The target is the antibiotic biosynthesis monooxygenase from Ideonella sp.

Target sequence: MTPALEDVATTFPDDLAKAVFRVDKFIVPGPSLPAFFAKMHEIQQVVRQMPGCRRDLLLQQSGGAGEFNVVRIIEWASTEAVESAIATMQRRFKEEGFDPTAFFVQHLGAKTDFGLYRVA

Starting nanobody, numbered sequentially like the target: QVQLVETGGGLVQAGGSLRLSCAASGNIFGIGPMGWFRQAPGKQRELVAAITRGGSTDYADSVKGRFTISRDNTKGSVYLQMNSLKPEDTAVYYCAAWDLYSIYNIPGYWGRGTQVTVSS

Modelled complex:
Amino acid sequence: MTPALEDVATTFPDDLAKAVFRVDKFIVPGPSLPAFFAKMHEIQQVVRQMPGCRRDLLLQQSGGAGEFNVVRIIEWASTEAVESAIATMQRRFKEEGFDPTAFFVQHLGAKTDFGLYRVA
Amino acid sequence: QVQLVETGGGLVQAGGSLRLSCAASGNIFGIGPMGWFRQAPGKQRELVAAITRGGSTDYADSVKGRFTISRDNTKGSVYLQMNSLKPEDTAVYYCAAWDLYSIYNIPGYWGRGTQVTVSS
Repeated sequence: MTPALEDVATTFPDDLAKAVFRVDKFIVPGPSLPAFFAKMHEIQQVVRQMPGCRRDLLLQQSGGAGEFNVVRIIEWASTEAVESAIATMQRRFKEEGFDPTAFFVQHLGAKTDFGLYRVA
Repeated sequence: QVQLVETGGGLVQAGGSLRLSCAASGNIFGIGPMGWFRQAPGKQRELVAAITRGGSTDYADSVKGRFTISRDNTKGSVYLQMNSLKPEDTAVYYCAAWDLYSIYNIPGYWGRGTQVTVSS
């Protein structure tokens, strides 16, 4: 069972009406790539329709020395849009009976790197 | 920008106890739930216990009644009291924290792990 995120609605560090970017980096072992991408594409179909989602890119490494072979970049219109998206996805996962912690921990390598960014 | 550091692992005889500690440092504003995972050789990493900022807990069935998770929100620390240890509890134990801003509802931060070895 995935722990509840009791504090999501109250803890965004910057409540400015500016674009924000989620940049999520994954190490996905080769055998897990098909299942991982299938699930990520499913999530993207929902996320791309949400208010405030401006862009949702799922990138696979094609070169370079970086250790993360999958990167997802989501541009959101505001921090409020991110908060609403989190609530929507939590509800959908519960309705589907999907346990995201179990699925992603099973299919990911040793590291993830999740961040929230603004244009400098 | 968040670091999780585990301490308290070691060698203990069956029936004994250990207390694991994990301190979060850096920019910890975006941390919600915290918890412990473990991985034994040749096995998948599994959730052991998790605790929300409000104190709600969740435990793997295999450790219920023997392990207790607790949290100090003022220090940003999480603890795992492990009693009645069995050889089957031998694993690397990882501290984990869930990112409040991730729509995946999965841990965004991981410690390096601490070895727990339970001899018979």

All structures and binding effects here are computed predictions, however plausible, and none is a measurement.

## Mutant 1: Y101Q

The starting design, our first reference, has no reliably modelled pose, so its contacts are unknown. Y101Q replaces an aromatic side chain in the binder's CDR3 with a polar amide. The mutant comes out behind in the prediction, and its placement is also uncertain.

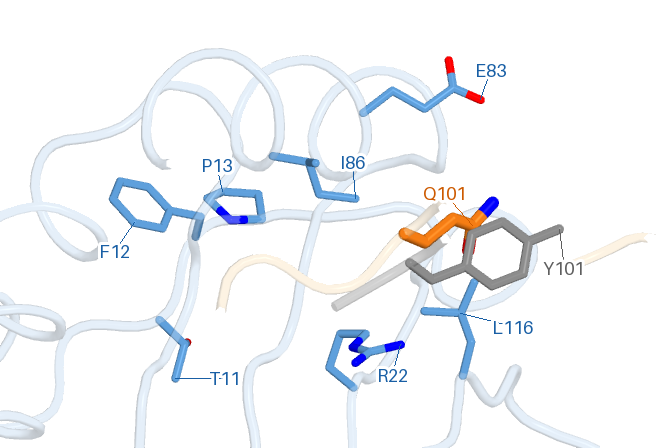
Y101Q with target R22, E83, I86 and L116, showing the old side chain in gray, the new one in orange and target residues in blue. Throughout, dashed lines are the polar contacts of just the one model drawn; the discussion ignores those that don't recur across predictions.

## Mutant 2: I103A

I103A trims a branched CDR3 side chain to a methyl group. The calculation disfavors it. Lost hydrophobic surface could be responsible, but there is no dependable pose to check this against.

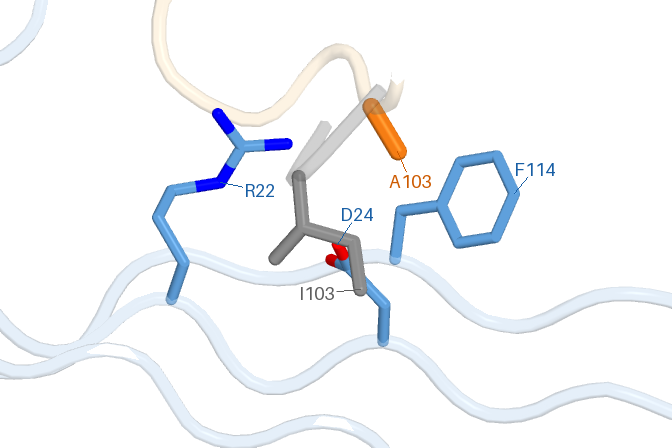
I103A in superimposed models, with target R22, D24 and F114.

## Mutant 3: P107K

P107K exchanges a rigid CDR3 proline for a flexible, positively charged lysine. The mutant is expected to be a weaker binder. It finds no settled position, so the effects of charge and flexibility cannot be separated.

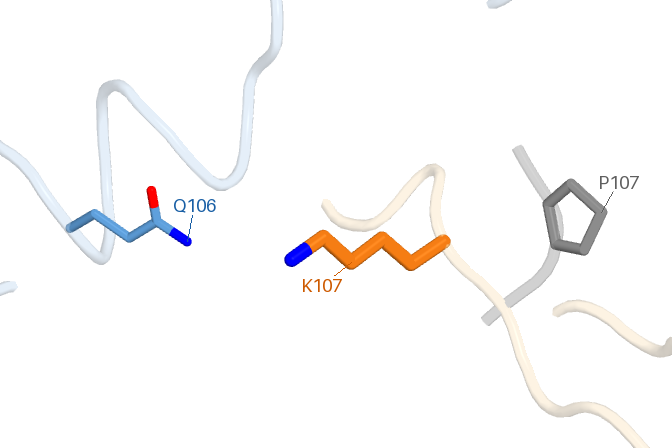
P107K in superimposed models, with target Q106.

## Mutant 4: Y101S and Y104F

In CDR3, Y101S removes an aromatic ring and Y104F removes only a hydroxyl. Together they come out behind in the prediction. The docking remains unresolved, and neither substitution can be singled out.

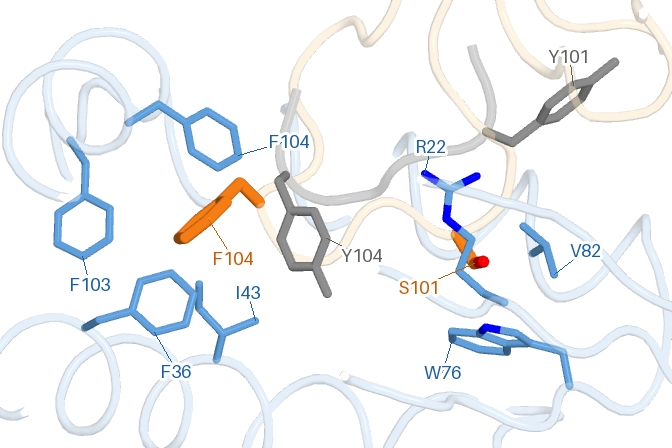
Y101S and Y104F with target R22, F36, I43, W76 and F104.

## Mutant 5: I103T

I103T keeps the branching of this CDR3 side chain but makes it smaller and polar. The modelled interaction gets weaker, still without a trustworthy pose. Alongside the alanine result, this suggests that binder position 103 prefers a larger hydrophobic residue.

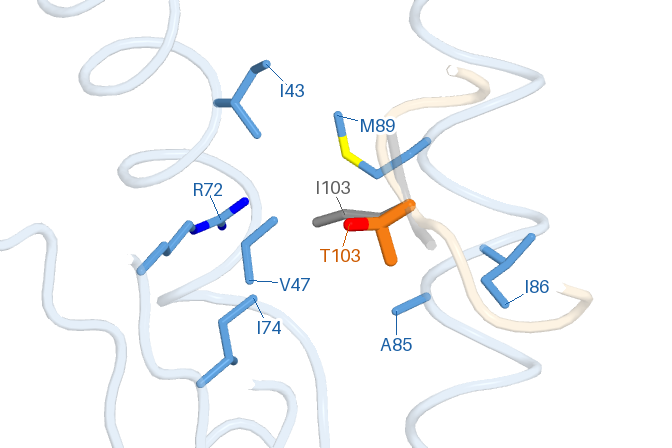
I103T with target I43, V47, A85, I86 and M89.

## Mutant 6: T52L and Y101W

T52L puts a hydrophobic side chain in CDR2, while Y101W enlarges the ring in CDR3. The pair is disfavored by the calculation. The added bulk yields no credible binding mode and no contacts to interpret.

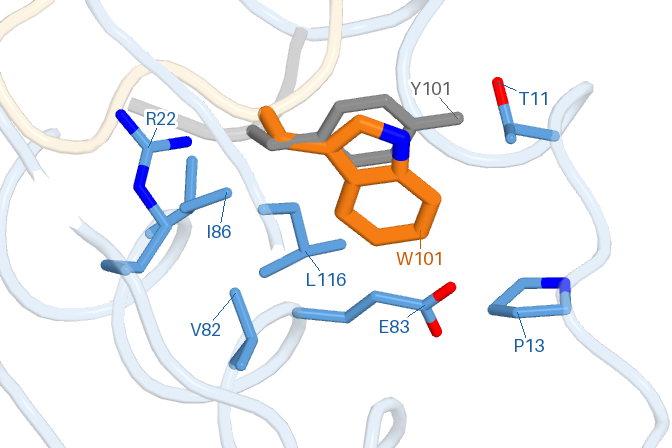
Y101W with target P13, R22, V82, I86 and L116.

## Mutant 7: T52I and Y101F

At the same binder positions, T52I and Y101F each give up a hydroxyl while roughly keeping their shape. This mutant also falls behind in the prediction. Its pose is undetermined, leaving the cause open.

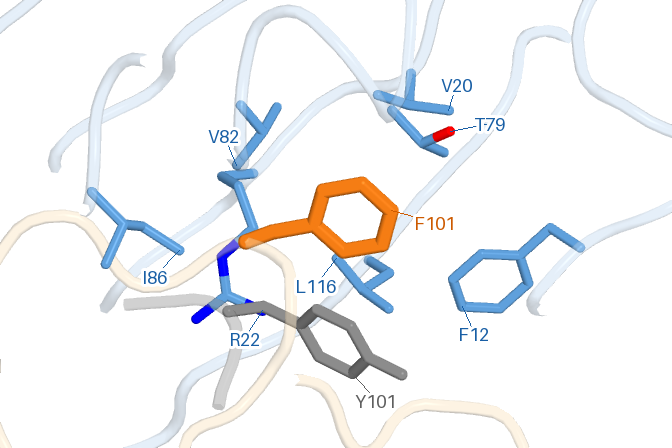
Y101F with target V20, R22, T79, V82 and L116.

## Mutant 8: S102Y and I106Y

S102Y and I106Y add tyrosines to CDR3 in place of a small polar residue and an aliphatic one. The result is expected to be a weaker binder. The model cannot place it with confidence, and either substitution could carry the cost.

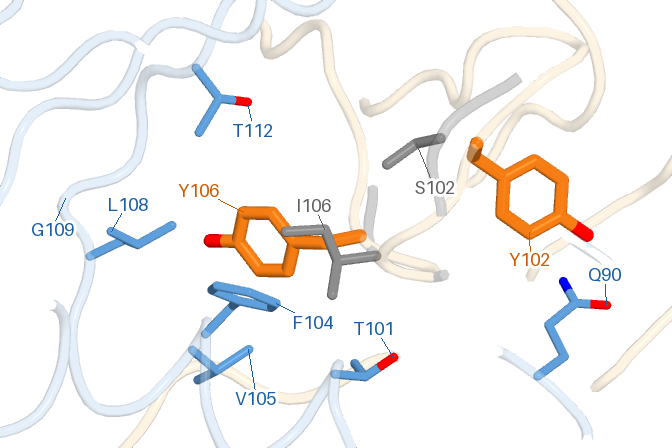
S102Y and I106Y with target Q90, T101, F104, V105 and L108.

## Mutant 9: I106F

I106F introduces a nonpolar aromatic ring into CDR3, where the isoleucine has no established partners. The modelled interface improves greatly, and this mutant becomes the reference.

The binder now takes a defined pose. Its F106 rests against target P100, T101 and F104 on a helix, L108 in the following loop and F114 on a strand. A broad, flat ring probably covers this largely hydrophobic patch better than isoleucine can, anchoring CDR3. Tyrosine gave no such gain in mutant 8, but either its hydroxyl or the accompanying S102Y could explain that.

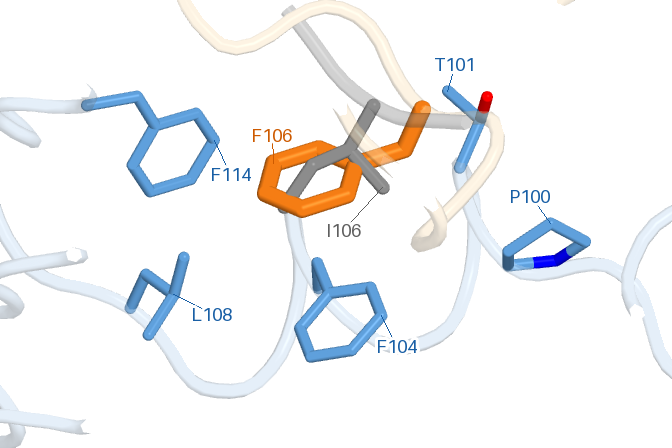
I106F with target P100, T101, F104, L108 and F114.

## Mutant 10: D99Y and F106V

In CDR3, D99Y replaces an aspartate that forms a salt bridge with target R22 and lies against F114. F106V shrinks the ring just introduced. The mutant comes out far behind in the prediction.

Binder Y99 keeps the F114 contact and hydrogen-bonds to target T112 and the F114 backbone, but the salt bridge is gone. V106 reaches only target F104 and F114. The pose shifts, bringing binder N105 to target P100 and T101 while binder Y101 leaves target T79, V82 and L116. The new hydrogen bonds apparently cannot offset the combined loss of packing and charge pairing.

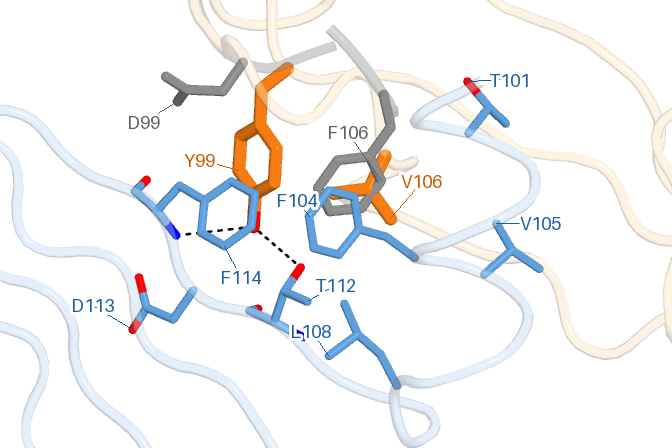
D99Y and F106V with target T101, F104, L108, T112 and F114.

## Mutant 11: P33T and Y104L

P33T changes a CDR1 residue with no consistent target contact. Y104L replaces a CDR3 tyrosine that hydrogen-bonds to target D24 and R72 and also touches F26, M40, F104 and F114. The calculation favors the pair, and both enter the reference.

Binder L104 gives up the hydrogen bonds and sits among target F26, M40, I43 and F104, while neighboring binder I103 gains target V47. Leucine may fit this hydrophobic pocket without the cost of burying a polar group. T33 stays clear of the target, but an effect on loop shape cannot be excluded.

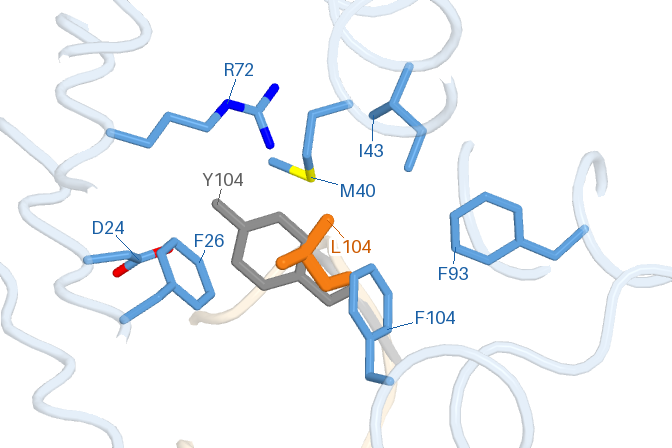
Y104L with target D24, F26, M40, I43, R72 and F104.

## Mutant 12: Y101L and I103V

Y101L replaces the CDR3 ring lying on target T79, V82 and L116. I103V shortens a side chain that touches target V47, A85, I86 and M89. The modelled interface deteriorates sharply.

Binder L101 keeps V82 and L116 and adds I86 and a backbone hydrogen bond to R22, but loses T79. V103 retains only A85 and I86. The smaller side chains probably cover the target's helical surface less fully. This agrees with the earlier losses at binder position 103, though the two substitutions are not separated here.

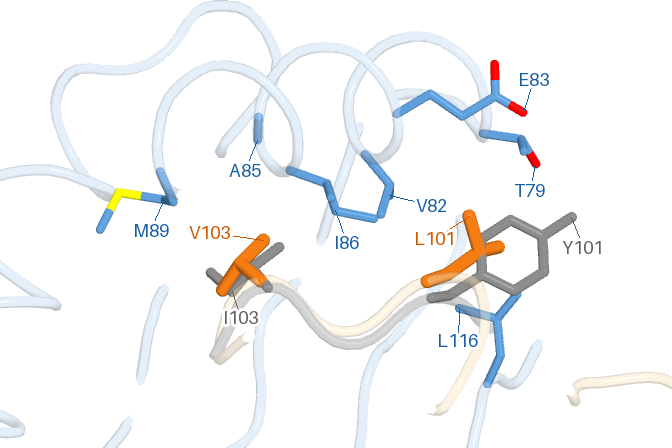
Y101L and I103V with target T79, V82, A85, I86, M89 and L116.

## Mutant 13: Y109R

Y109R replaces the last CDR3 residue, which hydrogen-bonds to the backbone of target F114. The modelled interaction gets stronger, and the substitution is carried forward.

Binder R109 forms a salt bridge with target D113. A long, positive side chain suits this acidic strand residue, which likely explains the gain. Packing also adjusts: binder Y101, L104 and F106 pick up target E83, F114 and V105, respectively, while binder D99, N105 and F106 let go of target F114, F93 and P100.

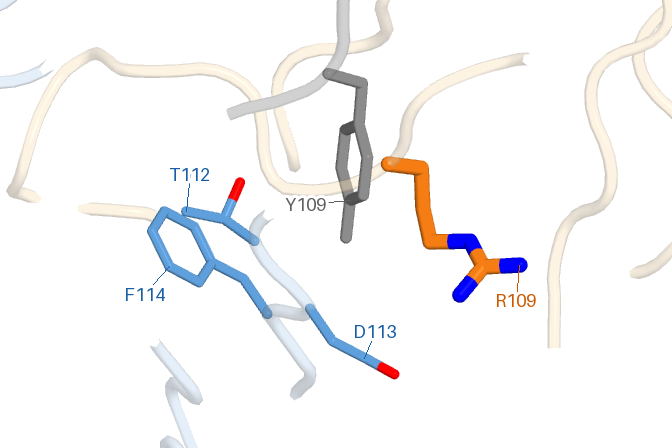
Y109R with target T112, D113 and F114.

## Mutant 14: S102R and F106I

S102R puts a long, positive side chain where binder serine only grazes target R22, I86 and F114. F106I restores the original isoleucine in place of the ring contacting target T101, F104, V105, L108 and T112. This mutant is expected to be a weaker binder than the reference.

Binder R102 merely brushes R22 and I86. I106 touches target P100, T101, V105 and F114, missing F104, L108 and T112. The pose moves, and despite new contacts from binder L104, N105 and W110, binder Y101 loses target T79, V82 and E83. Both the missing ring and repulsion between binder R102 and target R22 are plausible causes.

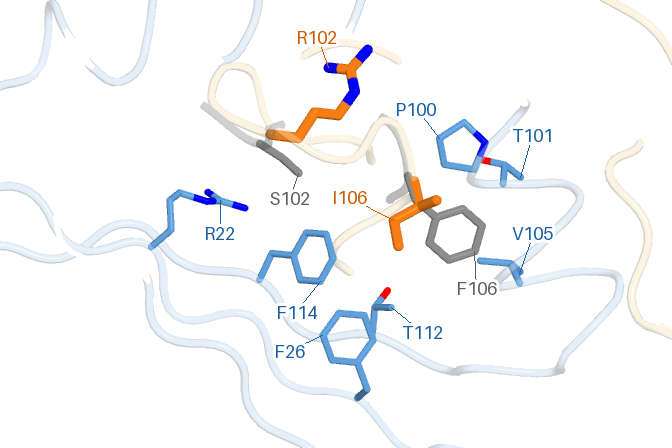
S102R and F106I with target R22, P100, T101, V105, T112 and F114.

## Mutant 15: D99I and S102D

D99I removes the binder's salt bridge to target R22. S102D places a carboxylate further along CDR3, where serine has only glancing contact with target R22, I86 and F114. The pair comes out ahead in the prediction and joins the reference.

Binder D102 takes over the salt bridge. I99 lies against target F114 and L116 and hydrogen-bonds to R22 through its backbone. Moving the charge seems to keep R22 paired while freeing position 99 for hydrophobic packing, although neither substitution is tested alone. Binder L47 also gains target M1 and P3, and the binder R53 backbone bonds to target E6, while binder L104 loses target F114.

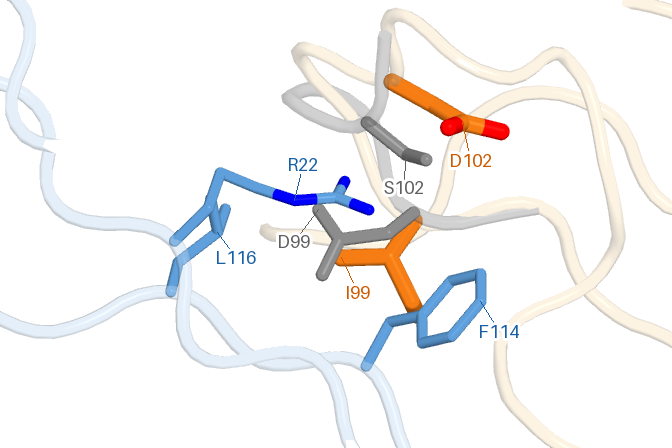
D99I and S102D in superimposed models, with target R22, F114 and L116.

## Mutant 16: G108S

G108S adds a small side chain to a CDR3 glycine whose backbone hydrogen-bonds to the backbone of target F114. The calculation strongly disfavors it, and the pose is no longer reliable. Close backbone pairing may leave no room for a side chain, or may need a conformation that only glycine adopts easily.

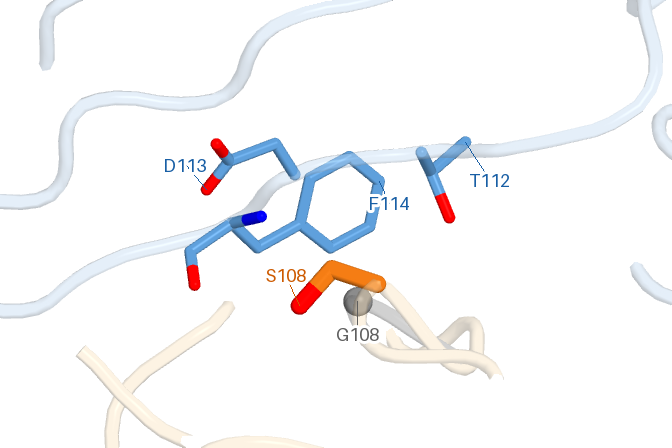
G108S in superimposed models, with target T112, D113 and F114.

## Mutant 17: F106P

F106P puts proline in place of the binder ring that covers target T101, F104, V105, L108 and T112. The modelled interaction gets much weaker, and no defined binding mode survives. Proline offers far less surface and, next to binder P107, may also distort the loop. The result supports the idea of F106 as an anchor.

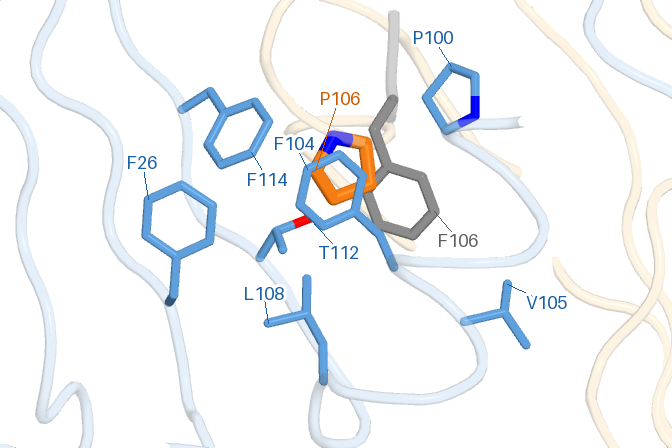
F106P in superimposed models, with target F104, V105, L108, T112 and F114.

## Mutant 18: G108K

G108K places a long, charged side chain at the binder glycine paired with the target F114 backbone. The mutant falls far behind in the prediction and cannot be docked with confidence. Since serine and lysine both do poorly, the likely problem is having any side chain here.

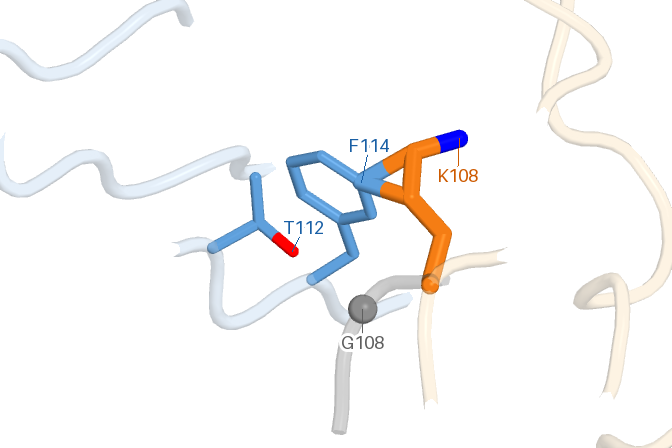
G108K with target T112 and F114.

## Mutant 19: F29W and L100D

F29W enlarges a CDR1 ring that rests on target F12. L100D puts a negative charge on a CDR3 residue that lies against target E6 and bonds to R22 through its backbone. The modelled interface deteriorates greatly.

Binder W29 leaves F12 and only skims target L116. D100 keeps the backbone bond but loses E6. The pose shifts, separating binder Q44 from target V105 and binder L47 from target M1 and P3. Repulsion between D100 and E6, a poorly fitting tryptophan, or both could be responsible.

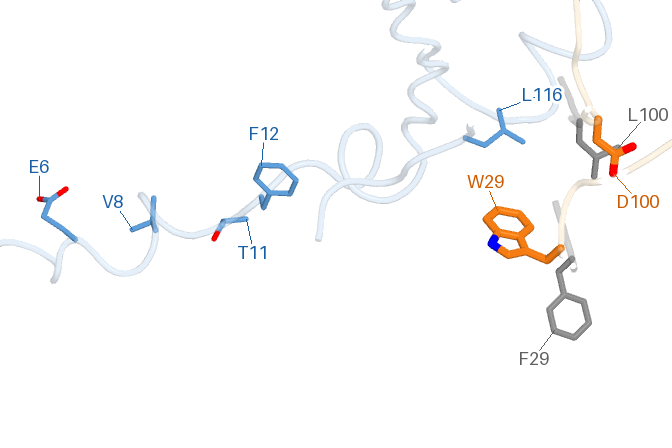
F29W and L100D with target E6, V8, T11, F12 and L116.

## What the predictions favor

The best design is mutant 15, which carries P33T, D99I, S102D, Y104L, I106F and Y109R. It has a confidently modelled interface and is expected to be a much stronger binder than the starting design.

Final sequence: QVQLVETGGGLVQAGGSLRLSCAASGNIFGIGTMGWFRQAPGKQRELVAAITRGGSTDYADSVKGRFTISRDNTKGSVYLQMNSLKPEDTAVYYCAAWILYDILNFPGRWGRGTQVTVSS

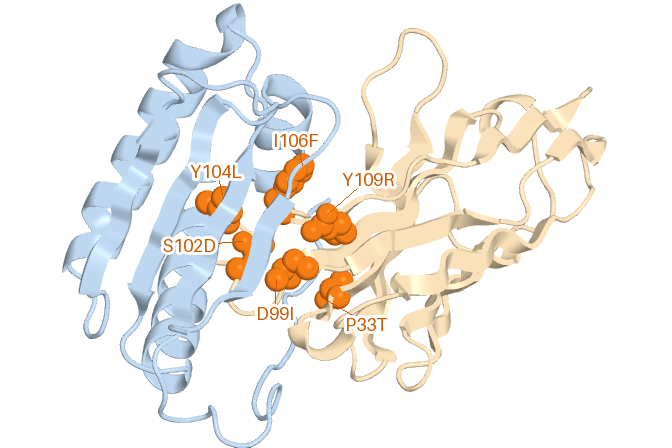
The final complex, with the target in pale blue, the binder in pale orange and side chains that differ from the start as orange spheres.

The predictions favor an interface carried mainly by a well-packed CDR3. The clearest preference is for phenylalanine at binder position 106, against target T101, F104, V105 and L108. Binder L104 suits the pocket of target F26, M40, I43 and F104, and binder I103 covers target W76, A85, I86 and M89. Binder Y101 spans target V20, T79, V82 and L116, while binder I99 covers target F114 and L116.

Around this core, the calculation favors complementary charges: aspartate at binder position 102 for target R22, and arginine at 109 for target D113. Glycine at binder position 108 preserves backbone pairing with target F114. At the edges, binder F29 meets target F12, and CDR2 and the framework hold the target's N-terminal segment.

The predictions argue against a side chain at binder position 108 and against smaller residues at 103 or 106. With less certainty, because those substitutions came in pairs, they also disfavor a positive charge beside target R22 and a negative one beside target E6.